# Designing a minibinder for a DUF4157 domain

The target is a DUF4157 domain-containing protein from Methylobacteriaceae.

Target sequence: MSTADFQQQRVYDYEAAVVEPIAHFLLSRDDIRALVDRMCRLTGTPVPDIRFLGSTTIPCKAVVGPGVYRIDIADWGRTPPVVLHETAHLAQYADLAGRRELMARNHHGPVFVRLAIDIYSAFMDVDLDVLEKLATAHGVVFAPRRVNTTNFTSVSF

Starting binder: NIQEKILEALEKLGFFIDFPLGSVEELREILEEVIGSAEDDEDEEYDEASELEAEAWKEALELVR

Modelled complex:
């Protein structure tokens, strides 16, 4: 019986209901590059390559491996919530100081959600308390706020 | 479950990739599309890294055939 990525679907449902409606507009490739760069700078995350996929069905994803540090953005995912979501996986890798085995099988665990909610609040100008309350209402578990999470709440695009 | 086996196969090759939940059929379709997209010259990536990534995706596909 696996406990890997135990809340993946609940996170997706939460994001679709709460996060995506806030900013459901398409970004240009240049805007995506700029958003990723700014997020990486703010979070101390190494800047990834971005691969744009011409498909409407391929999953957007974060990829870390030998010689690879990248996010893939399909046409359907060229929105702020999706771009921030994929980049948040890389922020999690940076936060774990390269202990990637702690993420294995649990890509949407409490640490990911903590980072994602902080990032959504900072970059989409949404009240962090609201995001947390709605995550709880969706049964989504997230790690406690960090000492410095207030540093994200006043960032603008 | 099959998602875990896919993630384990990718990890053995050194890859940490977010991969969706789904039925065996849904996961196979996704993997086939990912592999097909990589072969369509949508990229200008590393020769060596691209081969390793392609190997990882093909190994994952074998788990759902």
């Amino acid at each position: 019986m696996s406990t890997a990525d135990f809340q993946q679907q609940r996170v997706y449902d939460y994001e679709a209901a709460v996060v995506e409606p806030i900013a459901h507009f398409l970004l240009s490739r240049d805007d995506i590059r700029a958003l990723v760069d700014r997020m990486c700078r703010l979070t101390g995350t190494p800047v990834p390559d971005i691969r744009f996929l011409g498909s409407t069905t391929i999953p957007c994803k974060a990829v870390v491996g030998p010689g690879v540090y990248r996010i893939d953005i399909a046409d359907w995912g060229r929105t702020p919530p999706v771009v921030l979501h994929e980049t948040a996986h890389l922020a999690q890798y940076a936060d774990l100081a390269g202990r990637r085995e702690l993420m294995a099988r649990n890509h949407h665990g409490p640490v990911f959600v903590r980072l994602a909610i902080d990032i959504y609040s900072a970059f989409m100008d949404v009240d962090l308390d609201v995001l947390e309350k709605l995550a709880t209402a969706h049964g989504v578990v997230f790690a406690p706020r960090r000492v410095n999470t207030t540093n994200f709440t006043s960032v603008s695009f | 479950n099959i998602q875990e086996k896919i993630l384990e196969a990718l990890e053995k090759l050194g890859f940490f990739i977010d991969f969706p939940l789904g039925s065996v059929e849904e996961l196979r379709e996704i993997l086939e599309e990912v592999i097909g997209s990589a072969e369509d010259d949508e990229d200008e990536e590393y020769d060596e890294a691209s081969e390793l990534e392609a190997e990882a995706w093909k190994e994952a596909l074998e788990l759902v055939r």

Every structure here is computed, as is every verdict on binding; nothing is measured.

## The binder's first loop and nearby helices

Does binding to the target drop with F15M?

Prediction: Yes, sharply. Phe15, in the loop after the binder's first helix, lies against the target's Val63, Gly65, Pro66 and Val68. With methionine, no reliable bound arrangement emerges. This nonpolar patch probably needs a broad, rigid ring more than a flexible chain.

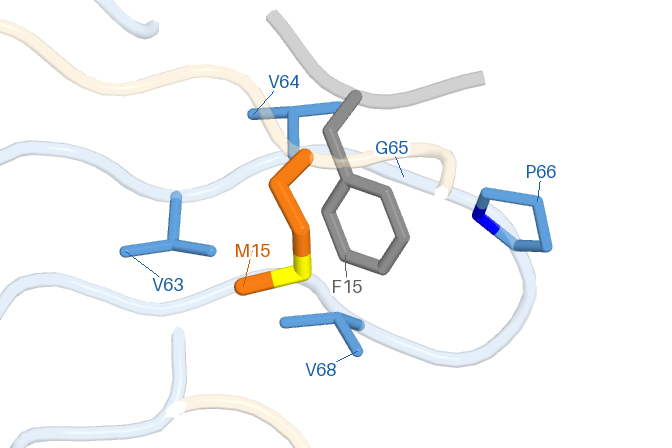
F15M beside target Val63 to Pro66 and Val68, with the old side chain gray, the new one orange and target residues blue. Each close-up shows one of several predicted models, with close polar atoms joined by dashes; the text goes by what most predictions agree on, which may be fewer bonds.

Would the binder bind better or worse after F16I?

Prediction: Better, and this mutant becomes the incumbent, the design that subsequent mutations build on. Isoleucine keeps the loop's backbone hydrogen bond to target Val64 and its contact with Tyr93, but gives up Arg100. Binder Ile17 also reaches target Lys61. A beta-branched residue may suit this strand-like pairing.

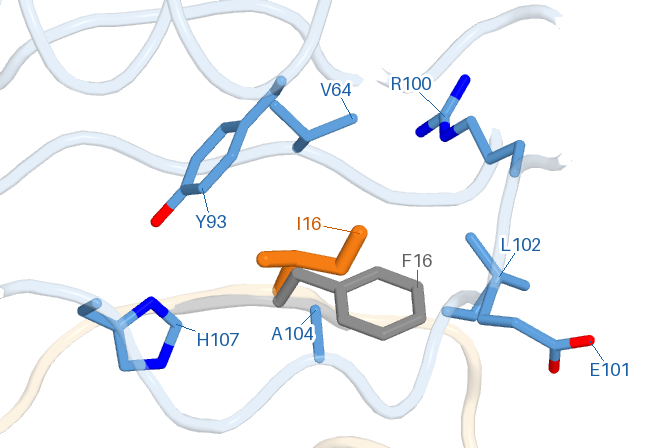
F16I with target Val64, Tyr93, Arg100, Leu102 and His107.

What would you expect N1A to do to binding?

Prediction: Probably weaken it. Neither residue at the binder's tip touches the target steadily, yet binder Phe15 loses target Val63 and binder Leu52 loses target Pro66. The contacts do not explain this distant effect.

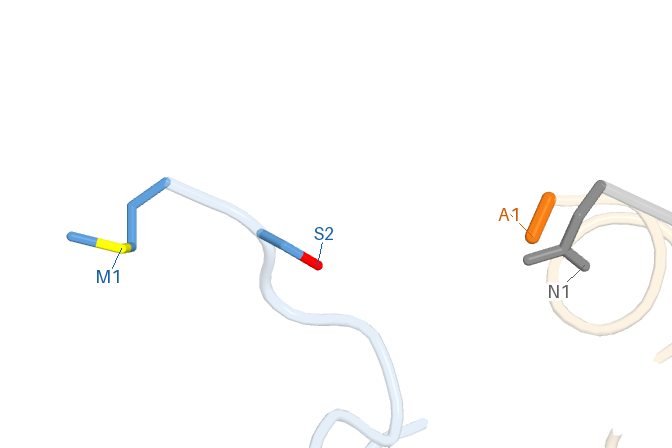
N1A near target Met1 and Ser2.

How would you characterise the effect of S37A?

Prediction: Neutral, with binding essentially unaltered. Ser37, in the binder's second helix, only grazes target Leu53 and Ile58, and alanine still grazes Ile58. The hydroxyl seems dispensable, but the incumbent keeps serine.

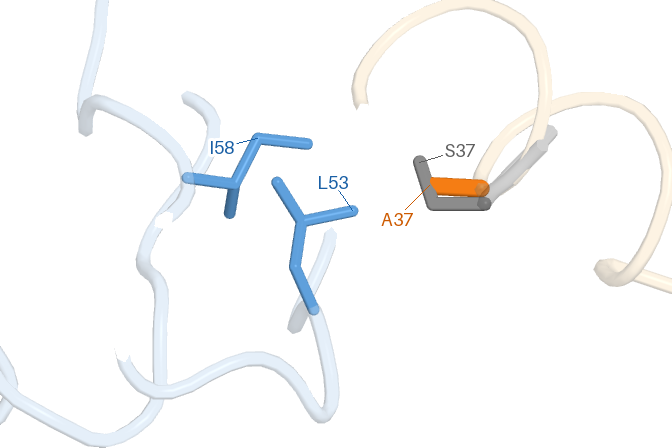
S37A beside target Leu53 and Ile58.

Does binding drop in the E4Q mutant?

Prediction: No, it holds steady. Glu4, in the binder's first helix, brushes target Ser2 and Arg105, while glutamine rests against Ala4 and Arg105. Closer contact without the charge brings no clear benefit, so Glu4 stays.

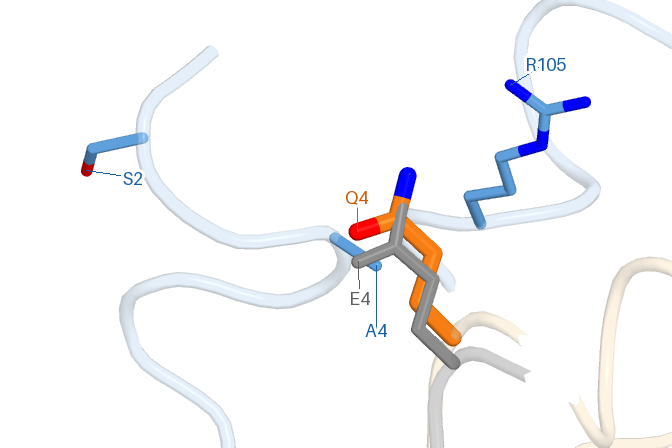
E4Q with target Ser2, Ala4 and Arg105.

## The first helix and the loop's central stretch

Would binding be better or worse after L7Y and F19V together?

Prediction: Much better, giving a new incumbent. In the first helix, Tyr7 keeps leucine's contact with target Arg105 and adds His107, both plausible partners for an aromatic ring. In the loop, Val19 preserves the backbone hydrogen bond to target Gln8.

Binder Asp18 moves away from the target's like-charged Glu86 and trades a hydrogen bond to His89 for one to Gln8, though it is now close to Asp5. Binder Ile16 gains target Met103, while binder Glu8 loses its salt bridge to Arg105. Neither mutation can be credited alone.

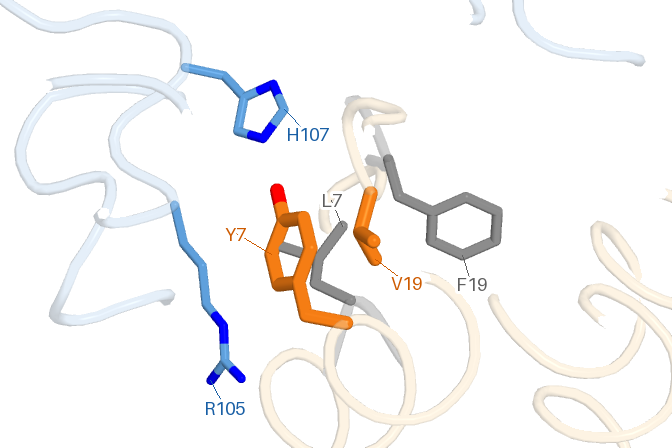
L7Y and F19V, with target Arg105 and His107.

What, if anything, should E4A with D18N do to binding?

Prediction: Probably weaken it greatly. Binder position 4 remains marginal. Asn18 removes the charge near target Asp5, but loses aspartate's hydrogen bonds to Gln8 and Tyr12, instead pairing its backbone with Ala62 and touching His89 as well as His107. Binder Leu21 loses target Gln9, and binder Glu53 its salt bridge to Arg51. A rearranged loop may be responsible, though the mutations are not separated.

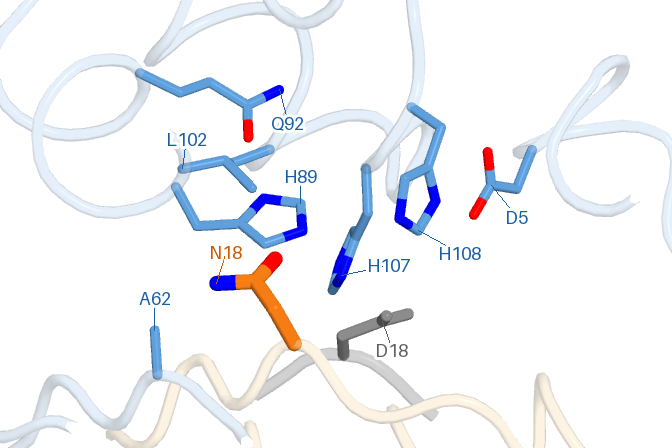
D18N among target Asp5, Ala62, His89 and His107.

What is the effect of combining D18G, L21V and A49L?

Prediction: Strongly unfavourable, and the binder shifts on the target. Gly18 trades aspartate's contacts for a backbone bond to target Ala62. Val21 loses leucine's hold on target Gln8 and Gln9, and Leu49, in the third helix, loses alanine's contact with target Gly67. Hydrogen bonds from binder Val19 and Glu33 also disappear. A looser loop, shorter reach or added bulk could each contribute.

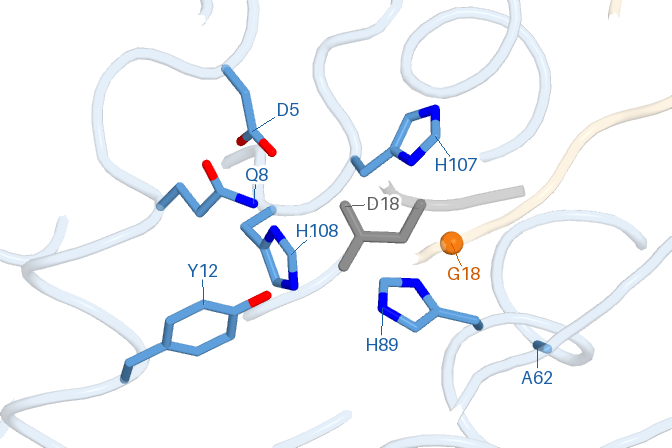
D18G with target Asp5, Gln8, Tyr12, Ala62 and His107.

## The second helix and its flanking loops

Does binding drop with I17G, V34A and S37Y?

Prediction: Yes, steeply, and no dependable complex is found. Binder Ile17 normally covers target Lys61 and Val63, whereas Val34 and Ser37 only skim the surface around target Ile58. Stripping the loop of a nonpolar side chain is a plausible cause, but the two helix mutations may share the blame.

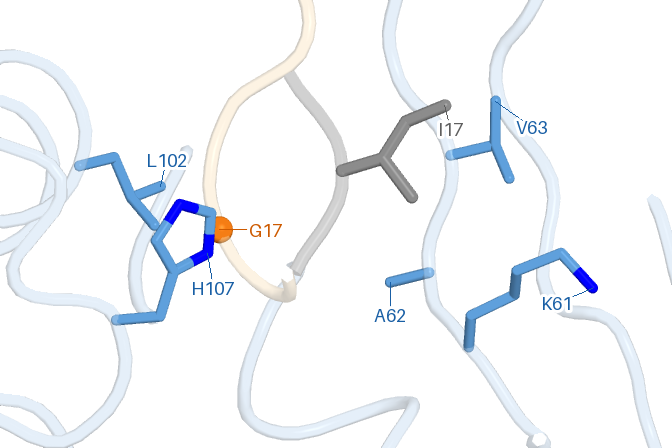
I17G laid onto the earlier design's pose, with target Lys61, Ala62, Val63, Leu102 and His107.

Would the binder fare better or worse after V34Y?

Prediction: Better, so this becomes the incumbent. Valine hardly reaches target Ile58 and Lys61. Tyrosine lies against both, adds Pro59 and hydrogen-bonds to that proline's backbone. Binder Glu53 gains a salt bridge to Lys61, although binder Ala49 leaves target Gly67. The larger side chain appears to fill unused space.

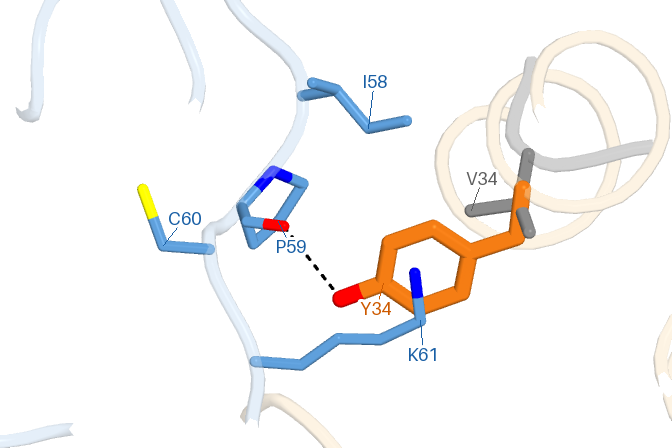
V34Y against target Ile58, Pro59, Cys60 and Lys61.

What would you expect from I17V, G22E and E42N together?

Prediction: Probably much weaker binding. Val17 retains target Lys61 and Val63 and adds a backbone hydrogen bond to His107. Binder loop positions 22 and 42 make no lasting contact before or after. However, binder Leu21 comes away from target Gln8, Gln9 and Tyr12. Replacing the adjacent glycine may restrict the loop's shape, though that is not tested alone.

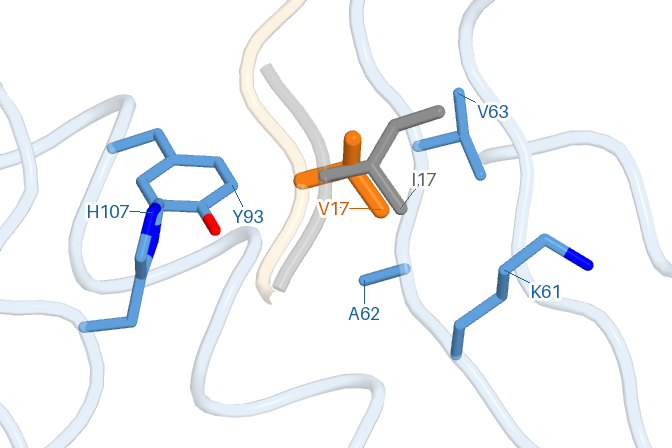
I17V with target Lys61, Val63, Tyr93 and His107.

How would you describe the effect of G36D?

Prediction: Neutral, with binding much the same. This second-helix position does not engage the target as either glycine or aspartate, and the mutation is not kept.

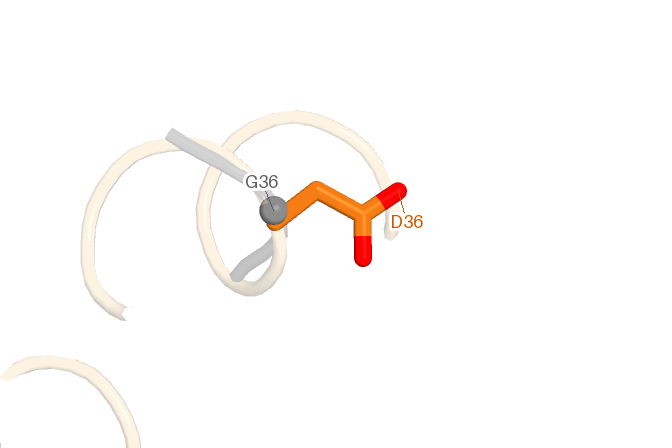
G36D, with no target residue close enough to draw.

## Across the helices and loops

Does binding drop in the mutant carrying Q3I, E4F and W57F?

Prediction: Yes, considerably. In the first helix, Ile3 cannot make glutamine's hydrogen bond to target Gln8, while Phe4 settles against Arg105. In the third helix, Phe57 still meets target Lys61. Despite new backbone bonds, the binder's loop loses contacts with target Val68, Leu102 and Lys61. Extra nonpolar surface near Arg105 apparently fails to compensate, but no single cause is isolated.

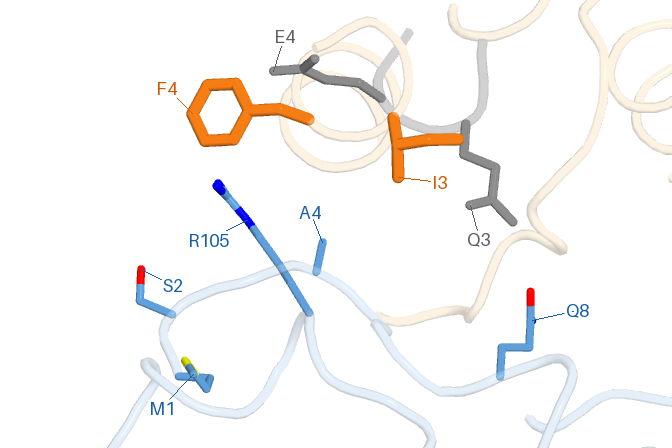
Q3I and E4F near target Ser2, Ala4, Gln8 and Arg105.

Would binding be better or worse after I17V, D18A and A38V?

Prediction: Better, and all three enter the incumbent. Val17 keeps target Lys61 and Val63. Ala18 keeps His107 and removes the charge beside target Asp5, at the cost of hydrogen bonds to Gln8, Tyr12 and His108. Val38, like the alanine before it, just brushes target Arg51. Binder Asp43 gains a salt bridge to target Arg29, while binder Glu53 loses its bridge to Lys61.

Relief of repulsion may help, but the Asn18 and Gly18 mutants also lack the charge and fare badly. Unlike them, this one gains no backbone bond to target Ala62, hinting that loop shape matters. All carry other mutations, so this remains an inference.

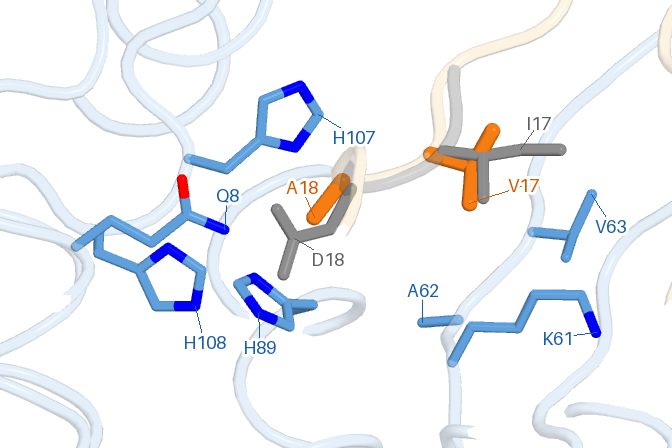
D18A and I17V with target Gln8, Lys61, Val63, His107 and His108.

What should E8D do to the strength of binding?

Prediction: Probably nothing. In the binder's first helix, aspartate forms a salt bridge with target Arg105, which glutamate only skims. Exposed ion pairs often add little because water competes for both charges. Glu8 stays.

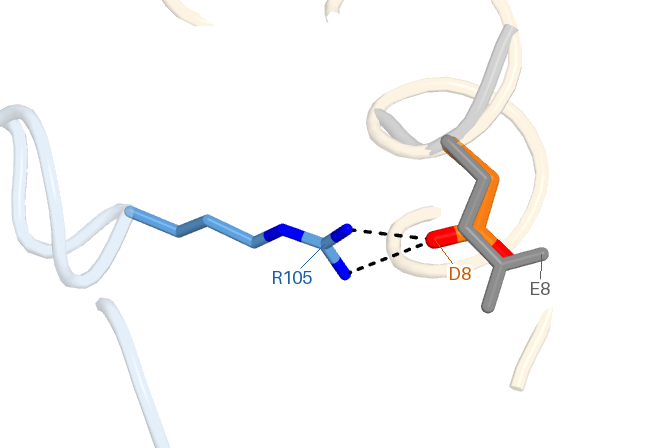
E8D beside target Arg105.

How does W57Y affect binding?

Prediction: Unfavourably; binding suffers. The binder's tryptophan rests against target Lys61, whereas tyrosine hydrogen-bonds to it. New contacts form with target Thr56 and Arg51, but binder Gln3 loses target Gln8, Phe15 loses Gly65, and Tyr34 loses its packing against Pro59. The larger ring may seat the binder better.

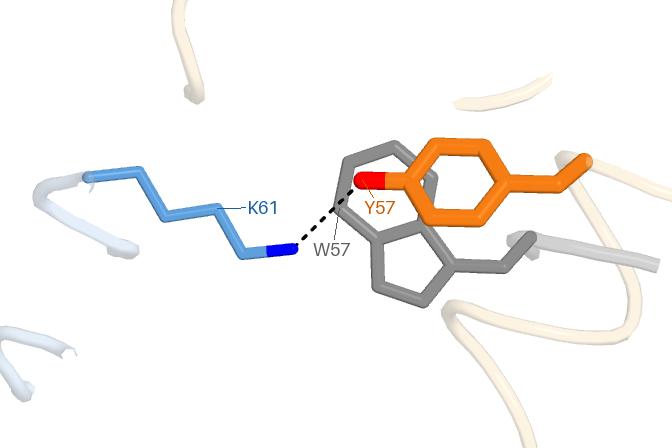
W57Y beside target Lys61.

Does binding drop when L21G accompanies W57Y?

Prediction: Yes, heavily. Binder Leu21 spans target Gln8, Gln9 and Tyr12, while glycine scarcely reaches Gln8. Tyr57 now only grazes target Lys61, and binder Tyr34 loses its packing against Pro59 and Lys61. The fall exceeds that of W57Y alone, suggesting that the leucine matters in its own right.

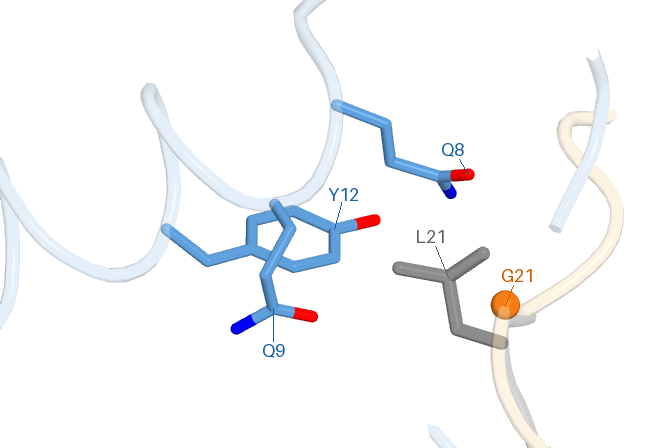
L21G with target Gln8, Gln9 and Tyr12.

Would the binder bind better or worse after E32R?

Prediction: Neither; it should be similar. This second-helix position has no stable target contact with either charge. Binder Asp43 loses its salt bridge to target Arg29 at no evident cost, and the incumbent stands.

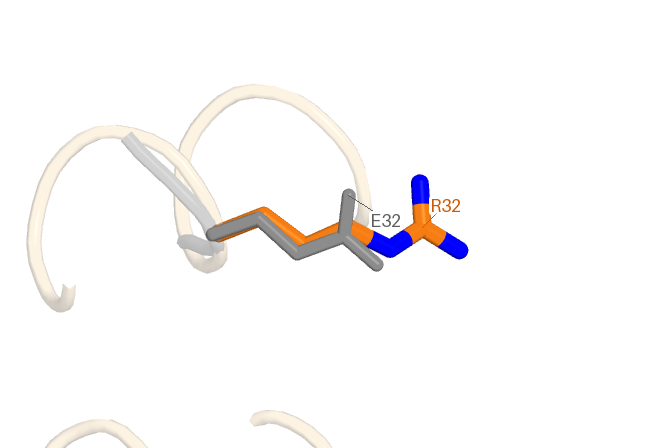
E32R, with no target residue near enough to show.

## What the target asks of a binder

The best design carries L7Y, F16I, I17V, D18A, F19V, V34Y and A38V. It is predicted to bind far better than the starting binder, with a confidently modelled interface.

Final binder: NIQEKIYEALEKLGFIVAVPLGSVEELREILEEYIGSVEDDEDEEYDEASELEAEAWKEALELVR

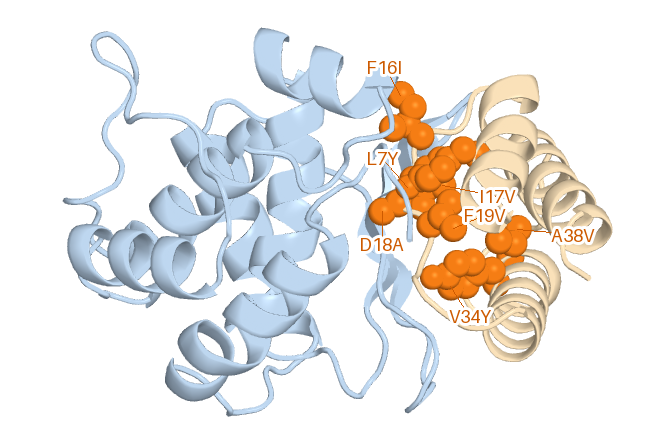
The final complex, with the target pale blue, the binder pale orange and side chains changed from the start as orange spheres.

The predictions favour a largely nonpolar first loop. Binder Phe15 covers the target's Val63 to Val68 patch, and beta-branched Ile16 pairs its backbone with Val64. Binder position 17 supplies an aliphatic side chain against target Lys61 and Val63, and Leu21 reaches target Gln8, Gln9 and Tyr12. Ala18 and Val19 fit, though each is tested only alongside other mutations.

On the binder's helices, the predictions favour large aromatics: Tyr34 at target Ile58, Pro59 and Lys61, Trp57 at Lys61, and probably Tyr7 at Arg105 and His107. Binder Gln3 adds a hydrogen bond to target Gln8, and acidic side chains meet the target's arginines.

They argue against methionine at binder position 15, tyrosine at 57, shortening Leu21 and replacing Asn1 with alanine, and more tentatively against adding glycine to the first loop or replacing Gly22. Adjusting peripheral charges or salt bridges makes little predicted difference.